Client: The target is a putative cupredoxin-like copper-binding protein from Allobranchiibius: MTFTPGTYTFDVKNGGSATHALKIVGPGVDKSTSDIAAGKSATLTVTLKAGTYDVNCPVANHKMLGMDVKIKVA

The starting nanobody, numbered sequentially, is: QVQLQESGGGLEQPGGSLRLSCATSGVKFRDHSVGWYRQAPGKQRELVATFVTVAVIAYADFVEGRFTISRDNAKNTVYLQMNGLRPEDTAVYYCHAARRGFALLLTAGYWGQGTQVTVSS

The predicted pose of the binder on its target:
């Protein structure tokens, strides 16, 4: 998926039964929420520049379970 | 086949509201990111708001809490509720869908035809 450069707020809602978090890593960004309990929400605000960013859940092996998305910023 | 059809644009006064709809077919929200972009005349197309995953939404900072993206899974429709409209929100608004995953980013996704939003006093 493709974003334009800029500042974004990512809203994360954990509607499942397991604990999750959101981590965003890429050019100039390495940020994560705290753990988000089931039924809770969190936000991250990041400035994205041209490049590729990983958006994933860093909790346990959730990244390998398909909780990993790549964002291209152009 | 992915198909996207926008509706709900129109002429509004500053401070007004509009609700944009994007009717989708061939889209599974578990597999696709669906969102809204806009393009004003002479400007580059820019992201407004998108579902990054089923649980994660991104908003551009210029939204400033005025717009809300939502979806109705039963109707296969994604919405953009636009409140507090300003003249600078004048643009063609496009719905965009793309499959998530590294390999699928190379397909560039799918676009609707757009719906015009005009905000003038």
């Amino acid at each position: 998926m493709t974003f334009t450069p800029g500042t974004y707020t990512f809203d994360v809602k954990n509607g499942g039964s397991a604990t999750h978090a959101l981590k965003i890593v890429g050019p100039g960004v390495d940020k994560s929420t705290s753990d988000i309990a089931a039924g809770k929400s969190a936000t991250l605000t990041v400035t994205l520049k041209a490049g590729t960013y990983d958006v994933n859940c860093p909790v346990a092996n959730h990244k390998m379970l398909g909780m990993d998305v790549k964002i291209k910023v152009a | 086949q992915v198909q996207l059809q926008e509706s709900g644009g129109g002429l509004e006064q500053p401070g007004g509201s509009l609700r944009l709809s994007c009717a989708t077919s061939g889209v599974k929200f578990r597999d696709h990111s669906v969102g809204w972009y806009r393009q004003a005349p002479g400007k580059q197309r820019e992201l407004v708001a998108t579902f990054v995953t089923v649980a994660v939404i991104a908003y551009a900072d210029f939204v400033e809490g005025r717009f809300t993206i939502s979806r109705d899974n039963a109707k296969n429709t994604v919405y953009l509720q636009m409140n507090g409209l300003r003249p600078e929100d004048t643009a063609v608004y496009y719905c965009h869908a793309a499959r998530r995953g590294f390999a699928l980013l190379l397909t560039a996704g799918y676009w609707g035809q757009g719906t015009q939003v005009t905000v003038s006093s």

Consultant: Every structure and binding outcome here is computed rather than measured.

Client: Do T50Q and Y59A in CDR2, with L105M in CDR3, increase binding, decrease it or leave it unchanged?

Consultant: They sharply decrease predicted binding. Originally, T50 rests on target F3, Y59 pairs backbones with T9 and touches D11, and L105 grazes M1. No reliable pose emerges afterward, and no single change can be blamed. The start remains the working design.

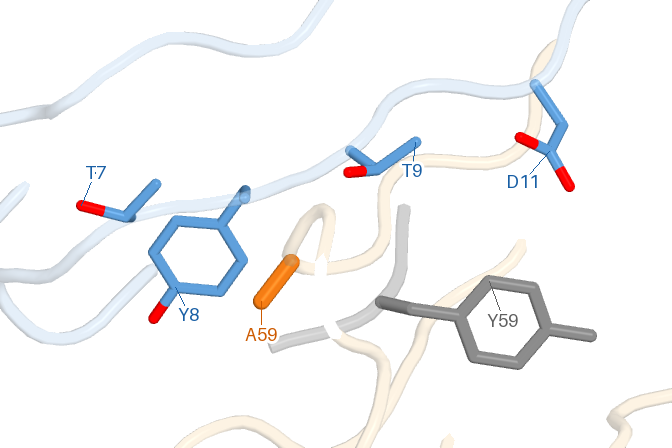
Y59A laid onto the earlier pose near T7, Y8, T9 and D11, with the old side chain gray, the new orange and target residues blue. These views use one predicted model apiece and draw its polar contacts as dashes; the text counts only contacts that most of the models share.

Client: True or false: V52L and V56I in CDR2, with L106F in CDR3, strengthen binding.

Consultant: True, predicted binding improves. L52 keeps target M1 and F10 and adds F3 and I71. I56 trades F10 for M67, keeping V12 and L22, while F106 newly reaches M1. The larger hydrophobic side chains probably fill this nonpolar surface better together. This becomes the working design.

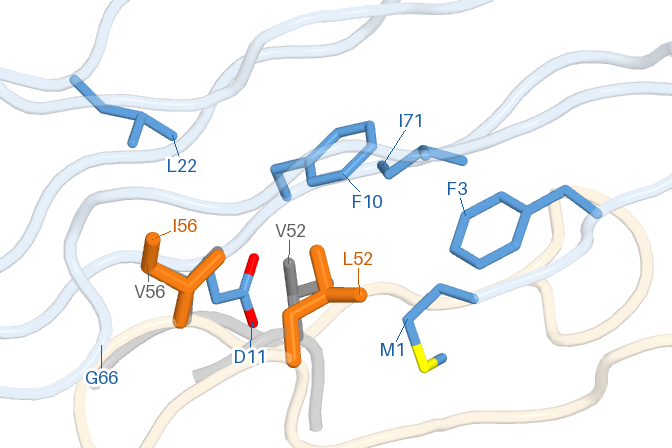
V52L and V56I near target M1, F3, F10, L22 and I71.

Client: Should I prioritize S33N in CDR1?

Consultant: No, predicted binding falls. Serine sits against target M1, whereas asparagine only brushes it, and framework Y37 loses its hydrogen bond to the target's T2 backbone. The larger polar group may fit poorly beside methionine.

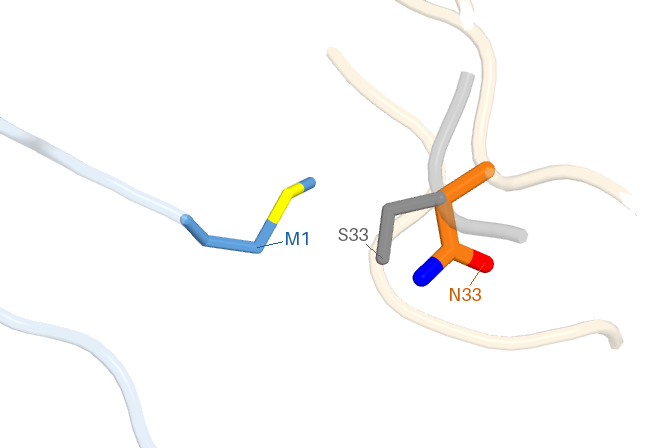
S33N beside target M1.

Client: Is L52F with A58S, both in CDR2, an upgrade over the working design?

Consultant: No, it's a large predicted downgrade, with no dependable pose. L52 and A58 both lie against target F3 and F10, so either extra bulk or a hydroxyl could disturb that aromatic patch.

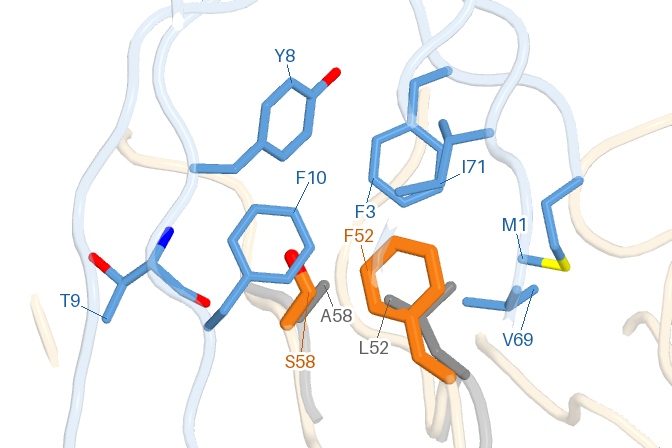
L52F and A58S laid onto the earlier pose near target F3, Y8, F10 and I71.

Client: Briefly, how does I57E in CDR2 change binding?

Consultant: It severely erodes predicted binding. I57 pairs backbones with target D11; E57 pairs with K13 instead, in a shifted pose. The binder loses its Y37 bond to T2, L47 contact with Y8 and L52 contact with M1. Repulsion from acidic D11 may push the strand out of register.

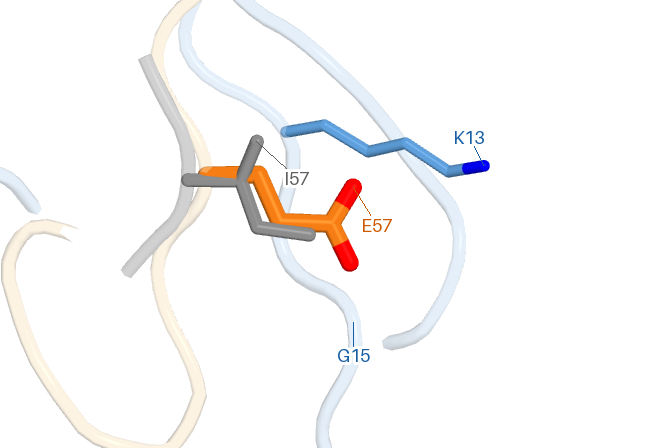
I57E near target K13 and G15, with the old binder laid onto the new pose.

Client: What's the outcome of T53I in CDR2 with L104V in CDR3?

Consultant: A predicted reduction. T53 touches target G66 and hydrogen-bonds to its backbone, while isoleucine, lacking a hydroxyl, merely skims V69. V104 gives up leucine's faint contact with target K70. The lost bond is a plausible cause, though the changes aren't separated.

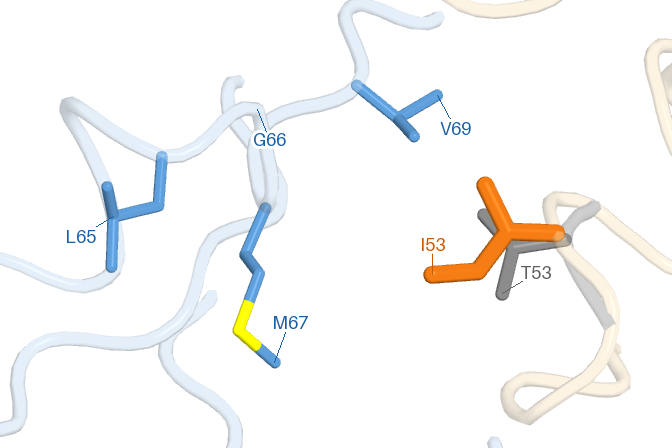
T53I near target L65, G66, M67 and V69.

Client: How would you classify the effect of L105K in CDR3?

Consultant: Predicted binding is essentially unchanged. Lysine loses leucine's contact with target K70, but neighboring L104 settles against K70, perhaps compensating. The working design keeps L105.

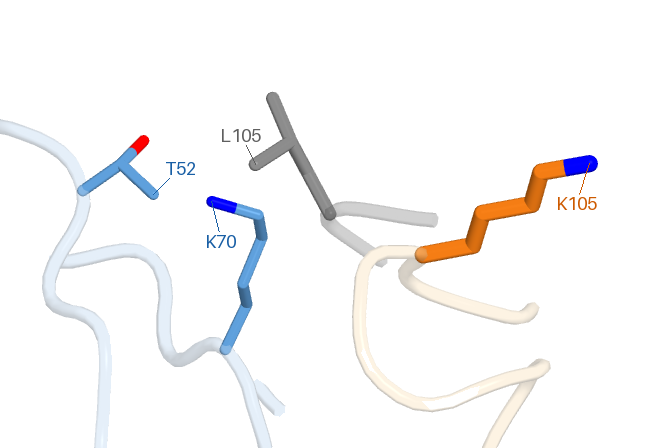
L105K near target T52 and K70.

Client: True or false: L52F alone strengthens binding.

Consultant: False; predicted binding gets much weaker. The ring keeps target M1, F3 and I71 and adds V55 and V69, but leaves F10 to binder I56. It seems too bulky to sit as leucine does, and it is harmful even without A58S.

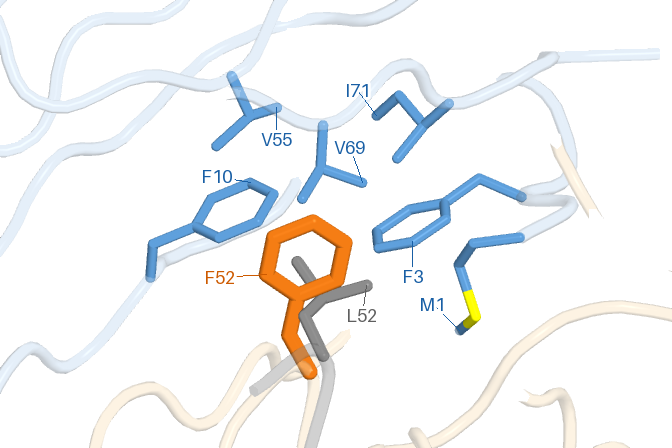
L52F among target M1, F3, F10, V55, V69 and I71.

Client: Is I56A in CDR2 worth prioritizing?

Consultant: No, predicted binding drops steeply. Isoleucine touches target V12, L22 and M67; alanine reaches only L22. Binder L52 also slides from F3 toward V55 and V69. A methyl group probably leaves this hydrophobic spot underfilled.

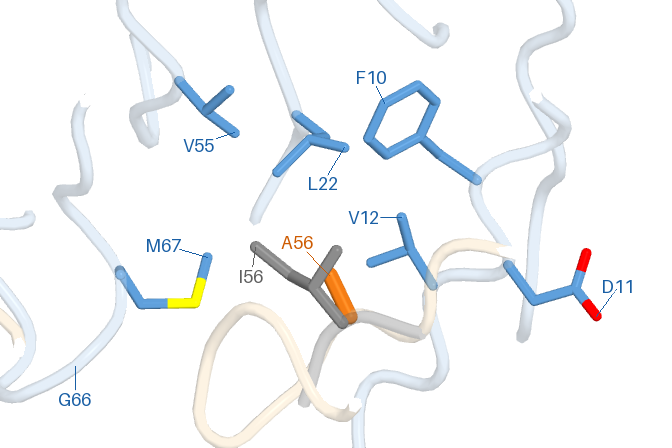
I56A near target V12, L22 and M67.

Client: Is R30Y in CDR1, with L52Y and Y59K in CDR2, an upgrade?

Consultant: No, it's a major predicted downgrade, without a trustworthy pose. R30 has no stable contact to lose, but L52 and Y59 both do. Another ring at 52 is suspect given L52F, although the other changes may contribute.

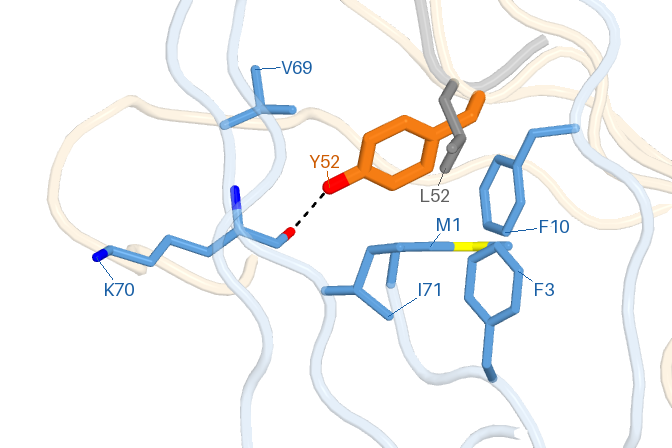
L52Y near target M1, F3, F10 and I71.

Client: What does T53Y in CDR2, with R100N in CDR3, do to binding?

Consultant: It erodes predicted binding. Y53 abandons target G66 for backbone groups of A21, N56 and C57, and N100 loses arginine's contact with V69. The pose moves, separating binder Y37 from T2, L47 from Y8 and L52 from F3. The new bonds apparently don't repay those losses.

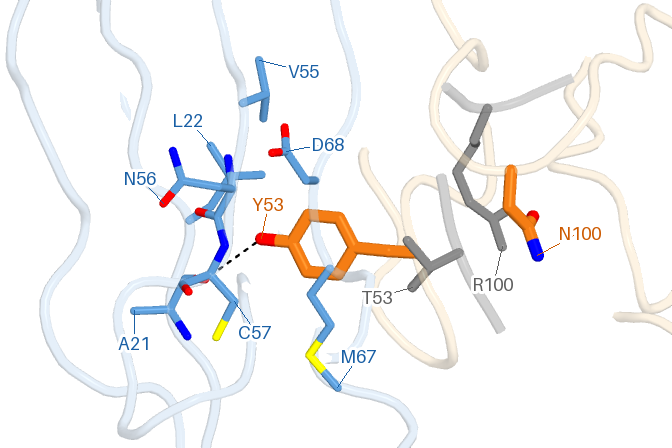
T53Y and R100N near target A21, N56, C57 and M67, with the old binder laid onto the new pose.

Client: What's the outcome of L105E in CDR3?

Consultant: A predicted improvement. Glutamate keeps the contact with target K70 and adds a salt bridge to K72, so negative charge seems to suit these lysines. Binder H96 and T107 engage M1, and L104 meets V69, though Y37's bond to T2 goes. This becomes the working design.

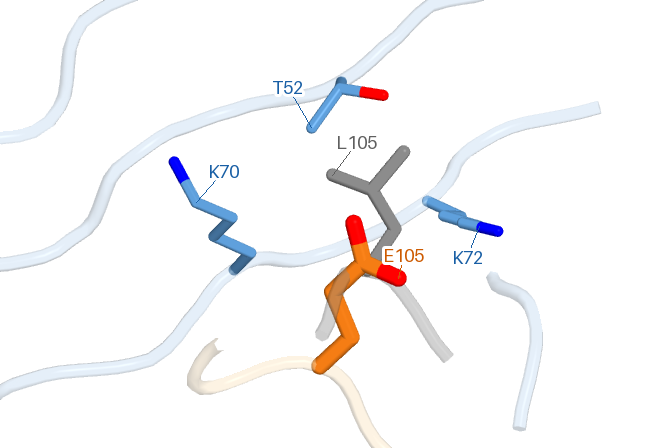
L105E near target K70 and K72.

Client: Do T53Q and A55V in CDR2 raise binding, lower it or leave it alone?

Consultant: They lower predicted binding. Q53 retains the hydrogen bond to target G66, and V55 retains the backbone pairing with K13 while adding M67. These contacts don't explain the decline.

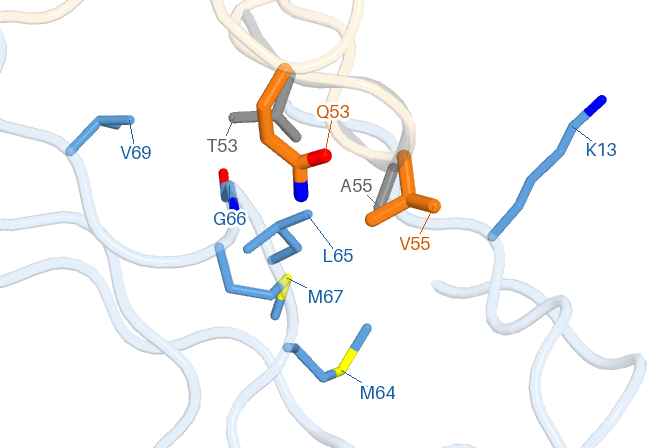
T53Q and A55V near target K13, G66 and M67.

Client: True or false: R99K in CDR3 strengthens binding.

Consultant: False; predicted binding is essentially unchanged. Both residues are positive, and neither touches the target consistently. R99 stays.

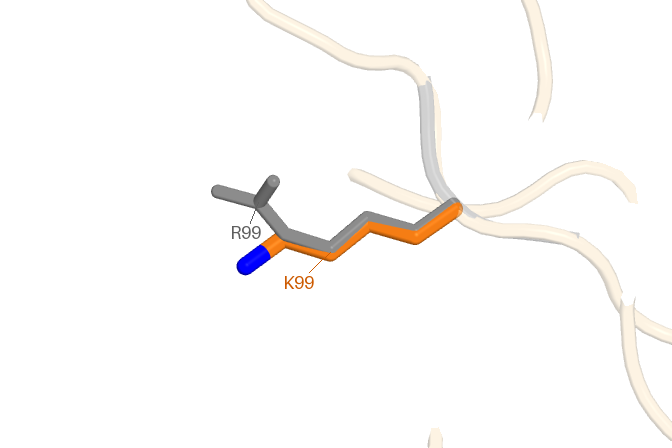
R99K, with no target residue close enough to draw.

Client: Should I prioritize S33R in CDR1 with Y59N in CDR2?

Consultant: No, predicted binding falls a long way. R33 still touches target M1, and N59 keeps its backbone bond to T9 but loses D11. Despite gains elsewhere, binder I56 leaves L22, and R100 and L104 leave V69. That loosened packing may matter, whichever change causes it.

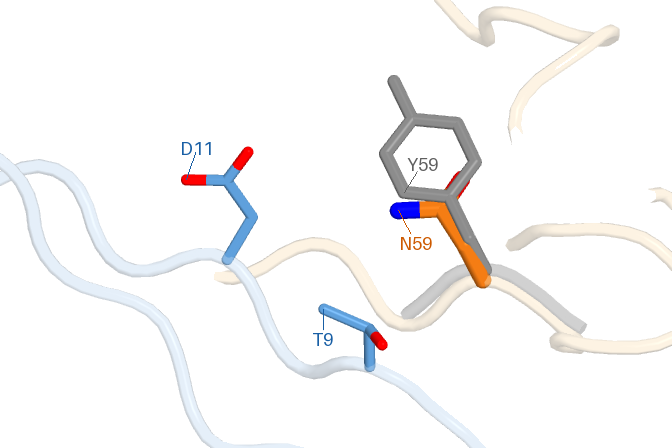
Y59N near target T9 and D11.

Client: Is A58V in CDR2 with L104G in CDR3 an upgrade?

Consultant: Yes, a predicted upgrade. V58 adds target Y8 to F3 and F10, plausibly filling the aromatic patch better, while binder L52 moves off F3 and F10 toward V69. G104 sheds contacts with D68 and V69 but keeps the backbone bond to K70, which needs no side chain. Both changes enter the working design.

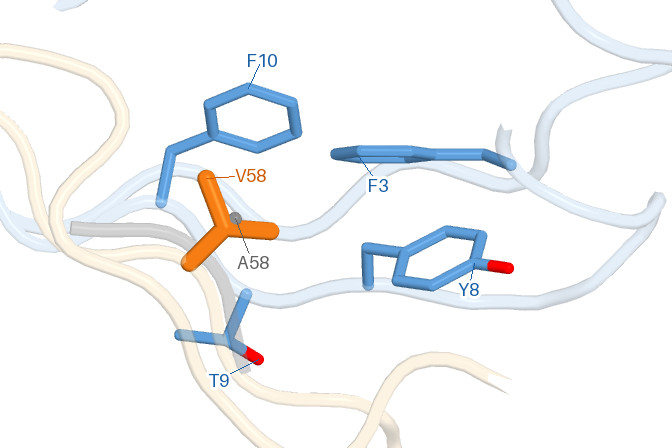
A58V against target F3, Y8 and F10.

Client: How do I56Y and Y59N in CDR2, with E105A in CDR3, change binding?

Consultant: They erode predicted binding. Y56 extends beyond target L22 to V12, V55 and the C57 backbone, and N59 still pairs with T9. A105 loses what is now only a glancing contact with K70. Binder Y37 regains T2, but T107 loses its backbone bond to M1, possibly offsetting the gains.

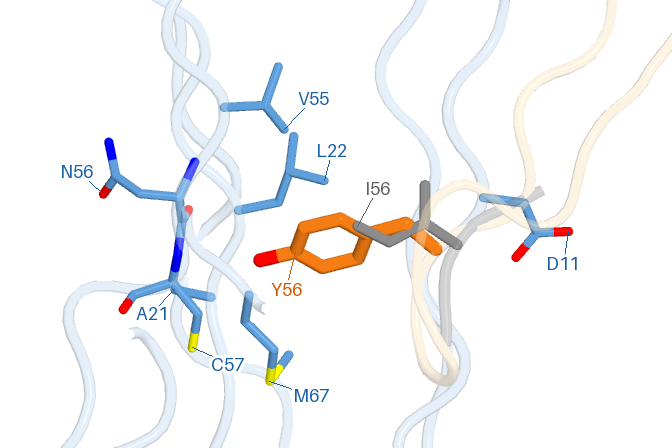
I56Y near target L22, V55 and C57.

Client: What's the outcome of I56K in CDR2 with R100F in CDR3?

Consultant: A predicted reduction. K56 keeps target L22, adds V12 and V55 and bonds to the M67 backbone, while F100 touches V69 as arginine does. Again Y37 regains T2 and T107 loses M1. Placing a charge among hydrophobic residues may be costly, but neither change is tried alone.

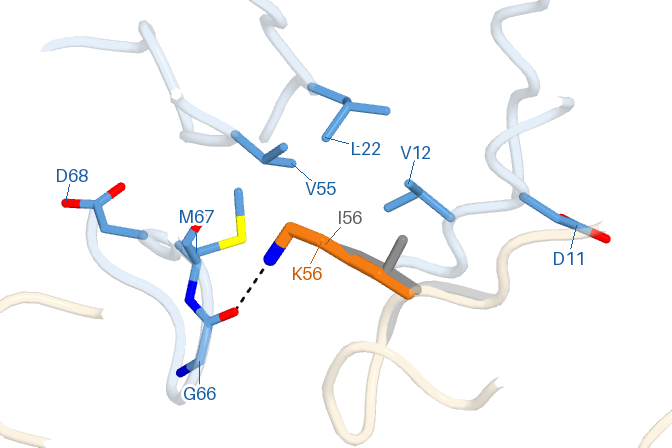
I56K near target V12, L22, V55 and M67.

Client: Which design is best overall?

Consultant: The one carrying V52L, V56I, A58V, L104G, L105E and L106F, predicted to bind far better than the start: QVQLQESGGGLEQPGGSLRLSCATSGVKFRDHSVGWYRQAPGKQRELVATFLTVAIIVYADFVEGRFTISRDNAKNTVYLQMNGLRPEDTAVYYCHAARRGFAGEFTAGYWGQGTQVTVSS

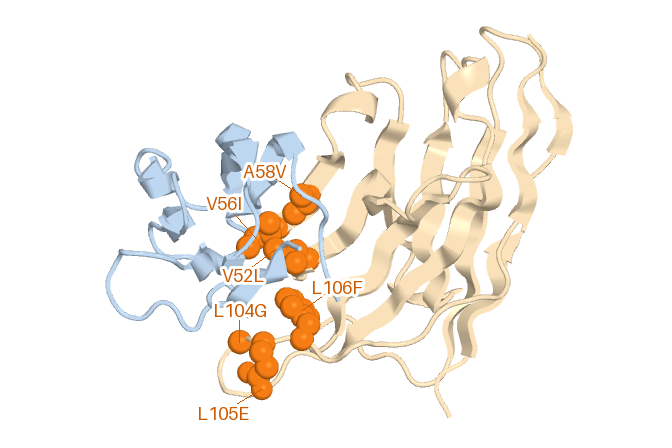
The final complex, with the target pale blue, the binder pale orange and side chains that differ from the start as orange spheres.

Client: What does this target want from a binder?

Consultant: The predictions favor backbone pairing: binder A55, I57, Y59 and D61 along target K13, D11, T9 and T7, with G104 on K70 and T107 on M1.

They also favor medium-sized hydrophobic side chains: L52 against target M1, V69 and I71, I56 against L22, and L47 and V58 against F3 and Y8. F106 covers M1 and V69. Small residues look safest at binder 33 and 53. Glutamate is favored at 105, near the target's lysines, although its salt bridge doesn't persist in the final model.

They disfavor aromatic rings at 52, alanine at 56, glutamate at 57 and asparagine at 33. Designs replacing T53 or Y59, or putting tyrosine or lysine at 56, also fare worse, though always with other changes present.